# Fitting a nanobody to a SnoaL-like protein

A surface that mixes rings and greasy side chains with charged ones poses a chemical problem. Covering nonpolar atoms is favorable, but stripping water from a charge is costly unless a partner replaces it. Here that surface belonged to a SnoaL-like domain-containing protein, and the binder was a nanobody, with binding loops CDR1, CDR2 and CDR3.

Target sequence: MTKSAIKTNQAQIRQLIADQQEAICAKDVARIVSNYATEVIIFDIKPPFQTHGKEALRQVWSECLPYFPDSFEIETRDLNITVNDDLAVAHWLSHFTSIEVDHPAMQTWMRITAVCQRHQDEWQILHEHISVPFDPHTSQAVFTLNP

Starting nanobody: QVQLVESGGGLVQAGDSLRLSCAASGRTISTYAMAWFRQAPGKEREFVAAISAYKGKTYYADSVRGRFTISKDNAKNTVNLRMNSLKSEDTAIYYCAASNLVFPFPLSSPEWYQYWGQGTQVTVSS

Predicted starting complex, target first:
Amino acid sequence: MTKSAIKTNQAQIRQLIADQQEAICAKDVARIVSNYATEVIIFDIKPPFQTHGKEALRQVWSECLPYFPDSFEIETRDLNITVNDDLAVAHWLSHFTSIEVDHPAMQTWMRITAVCQRHQDEWQILHEHISVPFDPHTSQAVFTLNP
Amino acid sequence: QVQLVESGGGLVQAGDSLRLSCAASGRTISTYAMAWFRQAPGKEREFVAAISAYKGKTYYADSVRGRFTISKDNAKNTVNLRMNSLKSEDTAIYYCAASNLVFPFPLSSPEWYQYWGQGTQVTVSS
Repeated sequence: MTKSAIKTNQAQIRQLIADQQEAICAKDVARIVSNYATEVIIFDIKPPFQTHGKEALRQVWSECLPYFPDSFEIETRDLNITVNDDLAVAHWLSHFTSIEVDHPAMQTWMRITAVCQRHQDEWQILHEHISVPFDPHTSQAVFTLNP
Repeated sequence: QVQLVESGGGLVQAGDSLRLSCAASGRTISTYAMAWFRQAPGKEREFVAAISAYKGKTYYADSVRGRFTISKDNAKNTVNLRMNSLKSEDTAIYYCAASNLVFPFPLSSPEWYQYWGQGTQVTVSS
């Protein structure tokens, strides 16, 4: 794989992540899930233990988005993309912003890792893992930390 | 850890009122979504009422809307369910549930609640 092909693939994965975030802010479920593999595995910050498949993910977003604030934004930091042939790993930090104080925990910084696979010149998310730190002294997730 | 203990159940007649209370310990519930669910013998657990974590918005199952009122008392660290105009169909074990998830979620869905009480029996005779 040439250095030019690596830069192109990284730009495509960066755009995939940006498009997904824009779709979330628009509450567009079809666009949110469009770049996921049909048999994607999600380890989400919330139950269930894991989500199997794009259609299950579509149902989760459809169920939860009506309860989100009327408007919000997503801030992203520290995006890192490693590409090897048709496989890539991206990890970044993001949080919801520009929301009412009604949901202060929703503004917590999250750590996201995505495994992407290229299939017929299209990158798809094969696996995604979202987490926040866990405090072993309190046995609670921590929603107050910043990068 | 949040522990939840329900109280106030009992045997009443149709048309009566009853007040259930759920005492929380371990953490303050001011930032928790709280809900009541119920389960009649031989039936699946069903949603009764919920109150949102931050703005205190209330939600009710159609079968209890207008008759039941959920409230949260942050000073006493309790959530209450006032049940008016009780019917025999309200006979069930009533469970208190709590959650402080980072994402908004459908408050009527039991899978989103992290903590559960052991339940209190309400029996409504005709």

All structures and binding changes were computed, not measured. Numbering runs sequentially along each chain, not by an antibody scheme. Each round mutated the best design so far, called the parent.

## Round 1: positions 104, 105 and 112

The binder's CDR3 received P to Q at position 104, F to N at 105 and W to K at 112. The starting design had no reliable placement on the target, so the old residues had no known partners. As far as predicted binding went, the set was detrimental, and the variant remained unplaced.

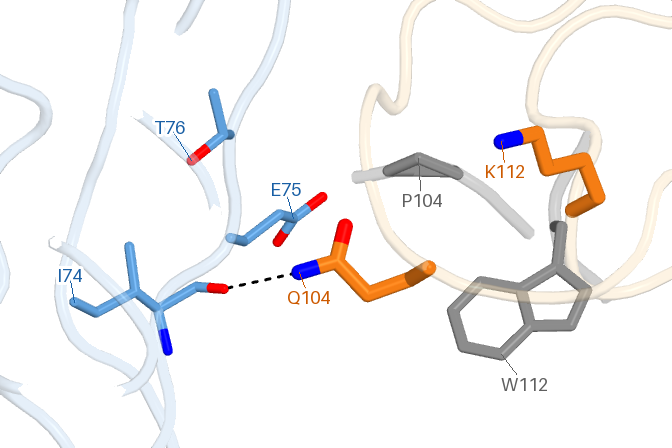
P to Q at 104 and W to K at 112 near target I74, E75 and T76, with the old binder laid onto the new pose (old side chains gray, new orange, target blue). Dashes in these pictures mark polar contacts in a single prediction; the description keeps to bonds found in a majority of the models.

## Round 2: positions 54, 59, 109 and 112

Next came Y to E at position 54 and Y to S at 59 in CDR2, with S to T at 109 and W to F at 112 in CDR3. The model suggested that these loosened binding. No dependable contacts emerged to explain why.

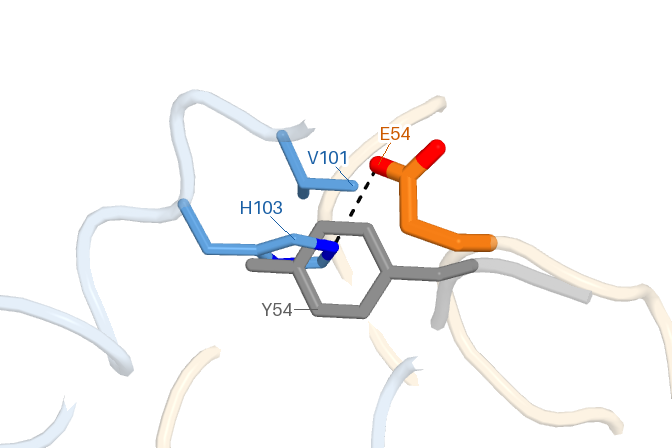
Y to E at 54 near target V101 and H103, with the old binder laid onto the new pose.

## Round 3: positions 55, 101, 103 and 111

This round combined K to M at position 55 in CDR2 with L to N at 101, F to Y at 103 and E to D at 111 in CDR3. Checked in silico, it looked like a downgrade. The pose stayed uncertain, and no one mutation could be blamed.

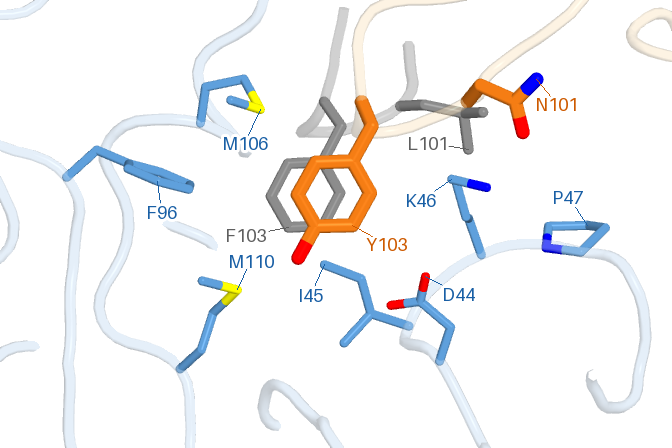
F to Y at 103 and L to N at 101, with target I45, K46, F96 and M106.

## Round 4: position 112

W to E at position 112 alone exchanged a large CDR3 ring for an acid. For predicted binding this was unfavorable, again without a trustworthy pose.

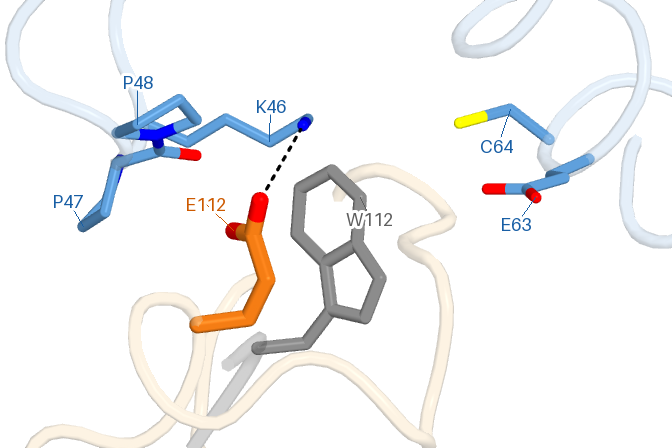
W to E at 112, with target K46, P47, E63 and C64.

## Round 5: position 103

F to I at position 103 kept this CDR3 residue hydrophobic but removed its ring. Modeling pointed to weaker binding, and the contacts remained unknown.

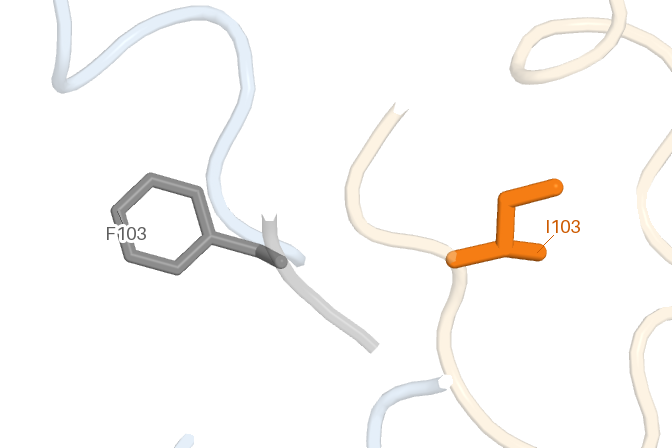
F to I at 103, with the old binder laid onto the new pose and no target residue close enough to draw.

## Round 6: position 112

W to Q at position 112 introduced a neutral amide. In silico it was a step down, with no settled pose. Because the acid had fared likewise, added charge alone seemed an unlikely explanation.

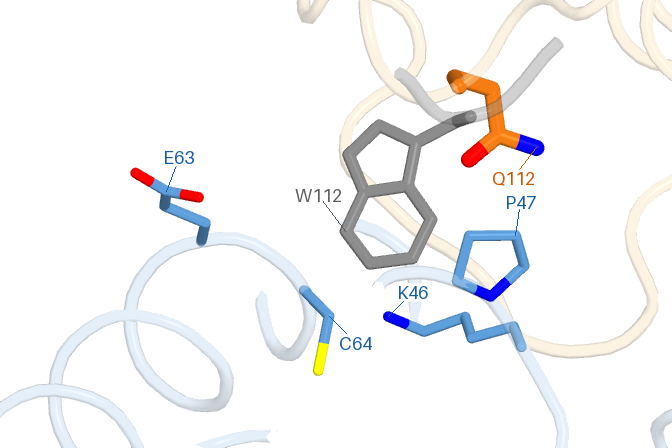
W to Q at 112, with target K46, P47, E63 and C64.

## Round 7: positions 54, 59 and 103

The binder's aromatics were replaced through Y to L at position 54, Y to R at 59 and F to L at 103. The predicted effect on binding was harmful. No interface could be trusted, and the starting design remained the parent.

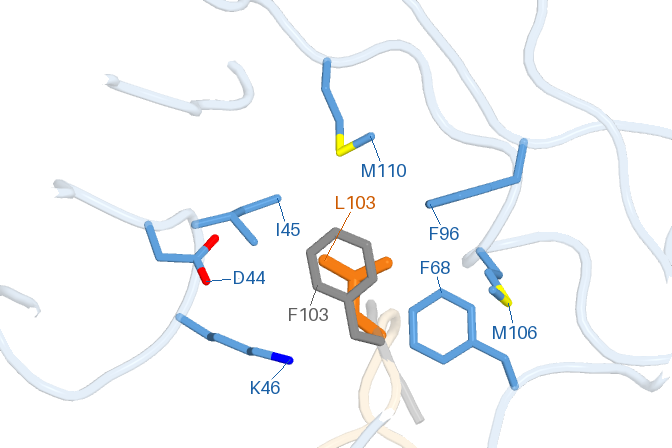
F to L at 103, with target I45, K46, F68 and F96.

## Round 8: positions 33, 104 and 105

A to S at position 33 in CDR1 accompanied P to F at 104 and F to M at 105 in CDR3, none with known partners beforehand. The modeled complex suggested tighter binding, and this variant became the parent.

A credible pose appeared. Binder F104 lay against target Y67, F68, P69 and M106, while binder M105 only grazed target C64 and Y67, and binder S33 made no lasting contact. A ring suits such a nonpolar cluster, although this round could not separate the mutations' effects.

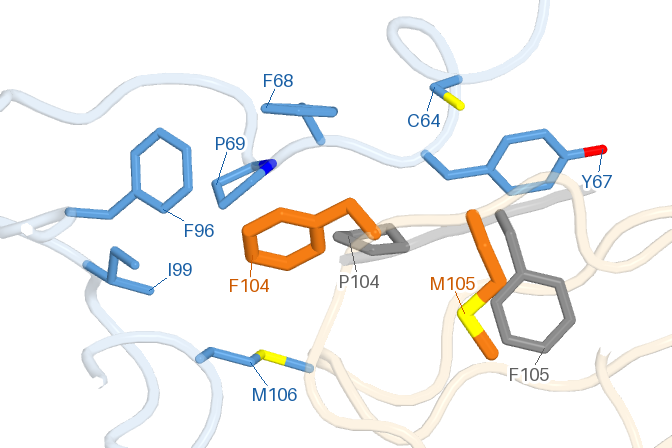
P to F at 104 and F to M at 105, with target C64, Y67, F68, P69 and M106.

## Round 9: positions 54, 103 and 104

The mutations were Y to L at position 54, F to Y at 103 and F to Y at 104. Binder Y54 had rested on target P69 and M106, binder F103 on target I45, T108 and F143, and binder F104 on the cluster around target F68.

By computation this was a large downgrade, and the pose dissolved. The new hydroxyls may have been costly to bury, but the change at 54 could also have contributed.

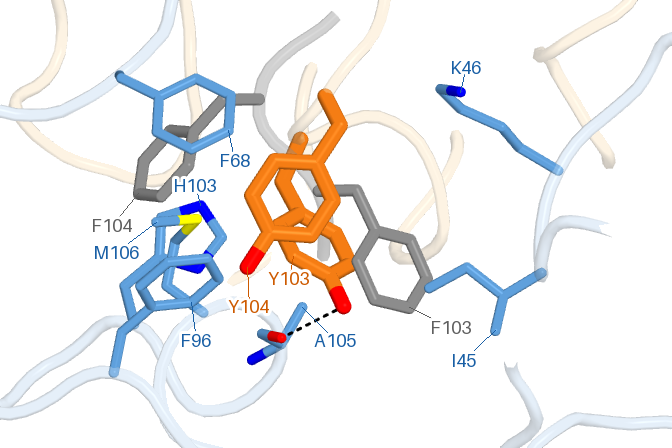
F to Y at 103 and 104, with target I45, F68, F96 and M106.

## Round 10: position 106

P to W at position 106 replaced a CDR3 proline that sat against target E63 and C64. For predicted binding it was severely detrimental, leaving no reliable pose. Tryptophan may have been too bulky beside this target helix, or the loop may have needed proline's rigid backbone.

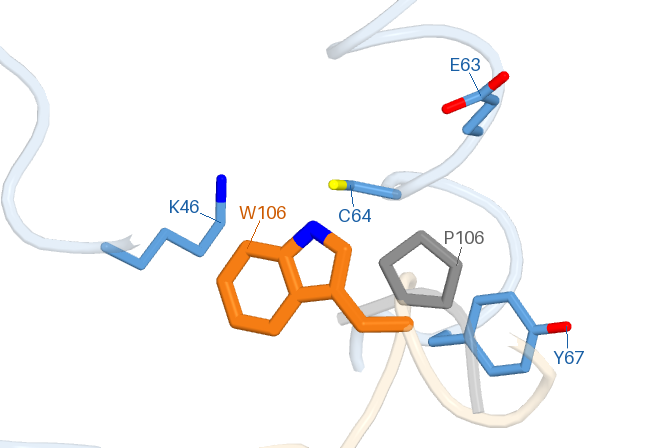
P to W at 106 near target E63, C64 and Y67, with the variant laid onto the earlier design's pose.

## Round 11: position 104

F to P at position 104 restored the original residue, removing the ring that met target Y67, F68, P69 and M106. The model indicated much looser binding, and the placement was lost. This isolated F104 as a key part of round 8: binder S33 and M105 could not hold the pose without it. Proline probably could not reach across the same nonpolar patch.

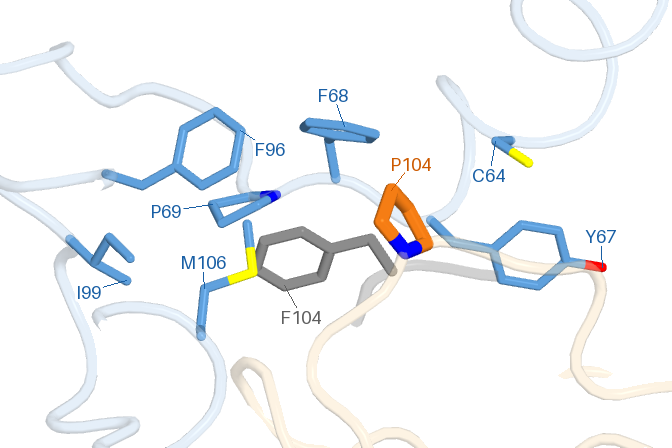
F to P at 104, with target Y67, F68, P69 and M106.

## Round 12: position 107

L to F at position 107 enlarged a CDR3 residue that leaned on target Y67. Checked in silico, it looked like a downgrade, and the pose became uncertain. A rigid ring perhaps fitted less well than leucine's smaller, branched chain.

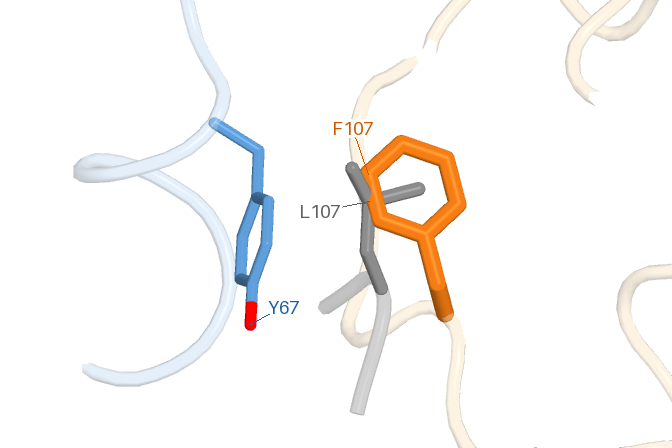
L to F at 107, with target Y67.

## Round 13: positions 59, 104 and 108

This round made Y to W at position 59, F to W at 104 and S to K at 108. Binder Y59 had lain against target Y67, which binder S108 only brushed, and binder F104 had covered the cluster around target F68. As far as predicted binding went, the set was neutral, and the parent was kept.

Binder W59 and K108 preserved the old contacts, while W104 met target I45, K46 and F68. Binder Y54 gained a hydrogen bond to the backbone of target D70, and binder K55 a salt bridge to that residue. Binder L101 took over target F143 from binder V102 and F103, and F103 also left target I45. Gains and losses apparently balanced.

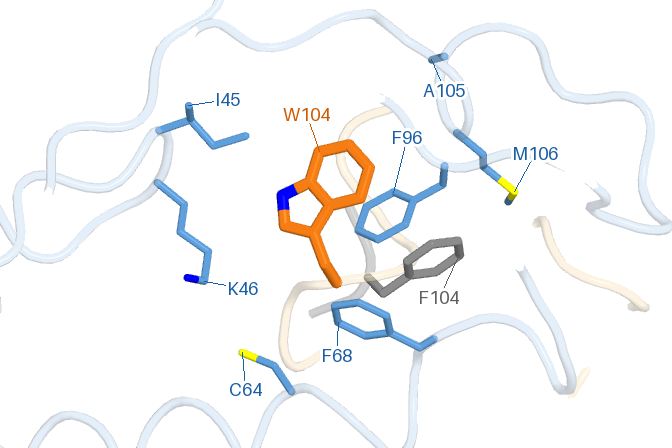
F to W at 104, with target I45, K46, F68 and F96.

## Round 14: positions 55, 59 and 104

K to Y at position 55 came with Y to W at 59 and F to E at 104. Binder K55 had formed a salt bridge with target E100, binder Y59 had touched target Y67, and binder F104 had occupied the nonpolar cluster.

Modeled binding weakened greatly, and no dependable pose survived. W59 had been tolerated in round 13, so the likelier causes were an acid placed among hydrophobic residues, the lost salt bridge, or both.

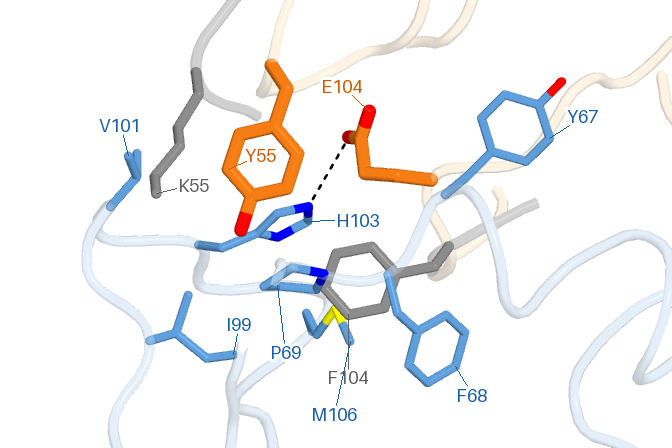
F to E at 104 and K to Y at 55, with target Y67, F68, P69 and V101.

## Round 15: position 54

Y to V at position 54 shrank the CDR2 residue that rested on target P69 and M106. In silico this looked like an upgrade, and it became the parent.

Binder V54 touched target P69 and V101, and the pose shifted. Binder V102 gained target P104 and T108, and binder F103 reached target K46 but left target F143. Binder T31 lost target H103. The compact side chain may have let the loops settle closer. Leucine had appeared here only alongside other mutations, so its own effect was unknown.

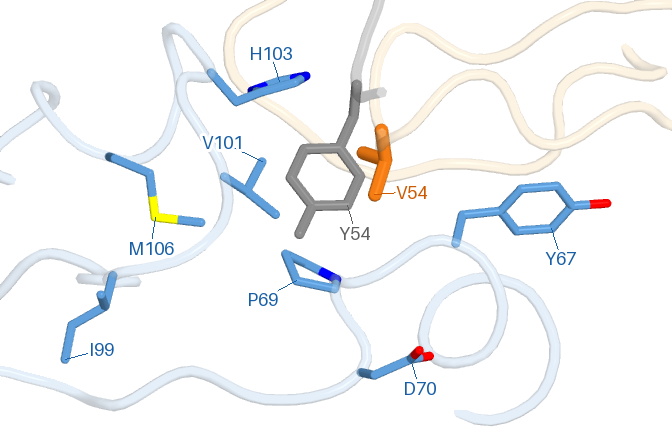
Y to V at 54, with target P69, V101 and M106.

## Round 16: positions 53, 102, 105 and 112

The mutations were A to S at position 53, V to P at 102, M to E at 105 and W to Y at 112. Binder A53 had grazed target H103, and binder V102 had contacted target P104, T108 and F143. Binder M105 had skimmed target K46, C64 and Y67, and binder W112 had rested on target K46. Predicted binding benefited, and the set was kept.

Binder E105 formed a salt bridge with target K46, while binder Y112 had no steady partner. Binder P102 kept valine's contacts and added target A105, binder F103 regained target F143, and binder S53 brushed target V101 and H103. Charge pairing and a stiffer loop were plausible contributors, but neither was tested alone.

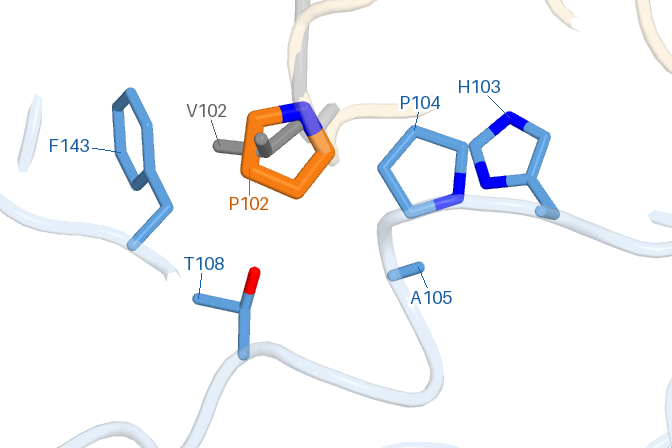
V to P at 102, with target P104, A105, T108 and F143.

## What this target wanted

The best design carried the mutations of rounds 8, 15 and 16. It was predicted to bind far better than the start, with moderate confidence in its interface.

Final nanobody: QVQLVESGGGLVQAGDSLRLSCAASGRTISTYSMAWFRQAPGKEREFVAAISSVKGKTYYADSVRGRFTISKDNAKNTVNLRMNSLKSEDTAIYYCAASNLPFFEPLSSPEYYQYWGQGTQVTVSS

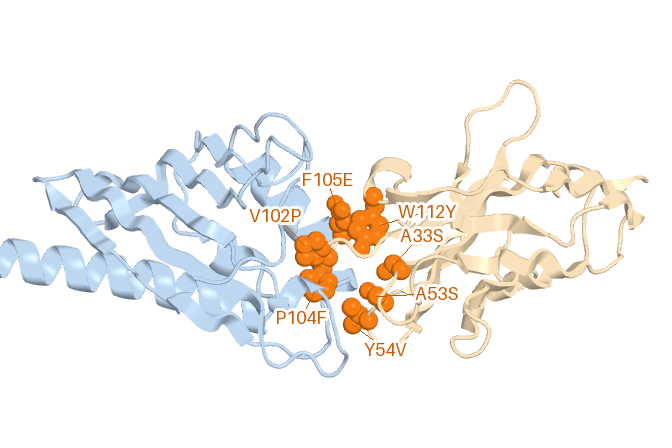
The final complex, with the target pale blue, the binder pale orange and side chains that differ from the start as orange spheres.

The predictions favored a largely hydrophobic CDR3 centered on an aromatic at binder position 104, where phenylalanine finally met target F68, P69, F96, H103 and A105. Binder L101, P102 and F103 covered target F143, with F103 also reaching target I45 and K46. Binder P106 lay against target E63 and C64, and joined binder L107 and Y59 around target Y67. In CDR2, compact valine at 54 was preferred to tyrosine against target P69. Complementary charges accompanied this core, binder K55 pairing with target E100 and binder E105 with target K46.

The predictions argued most directly against proline at binder position 104 and bulky rings at 106 and 107. Less certainly, since those mutations came in groups, they disfavored polar groups at 103 or 104 and losing the lysine at 55.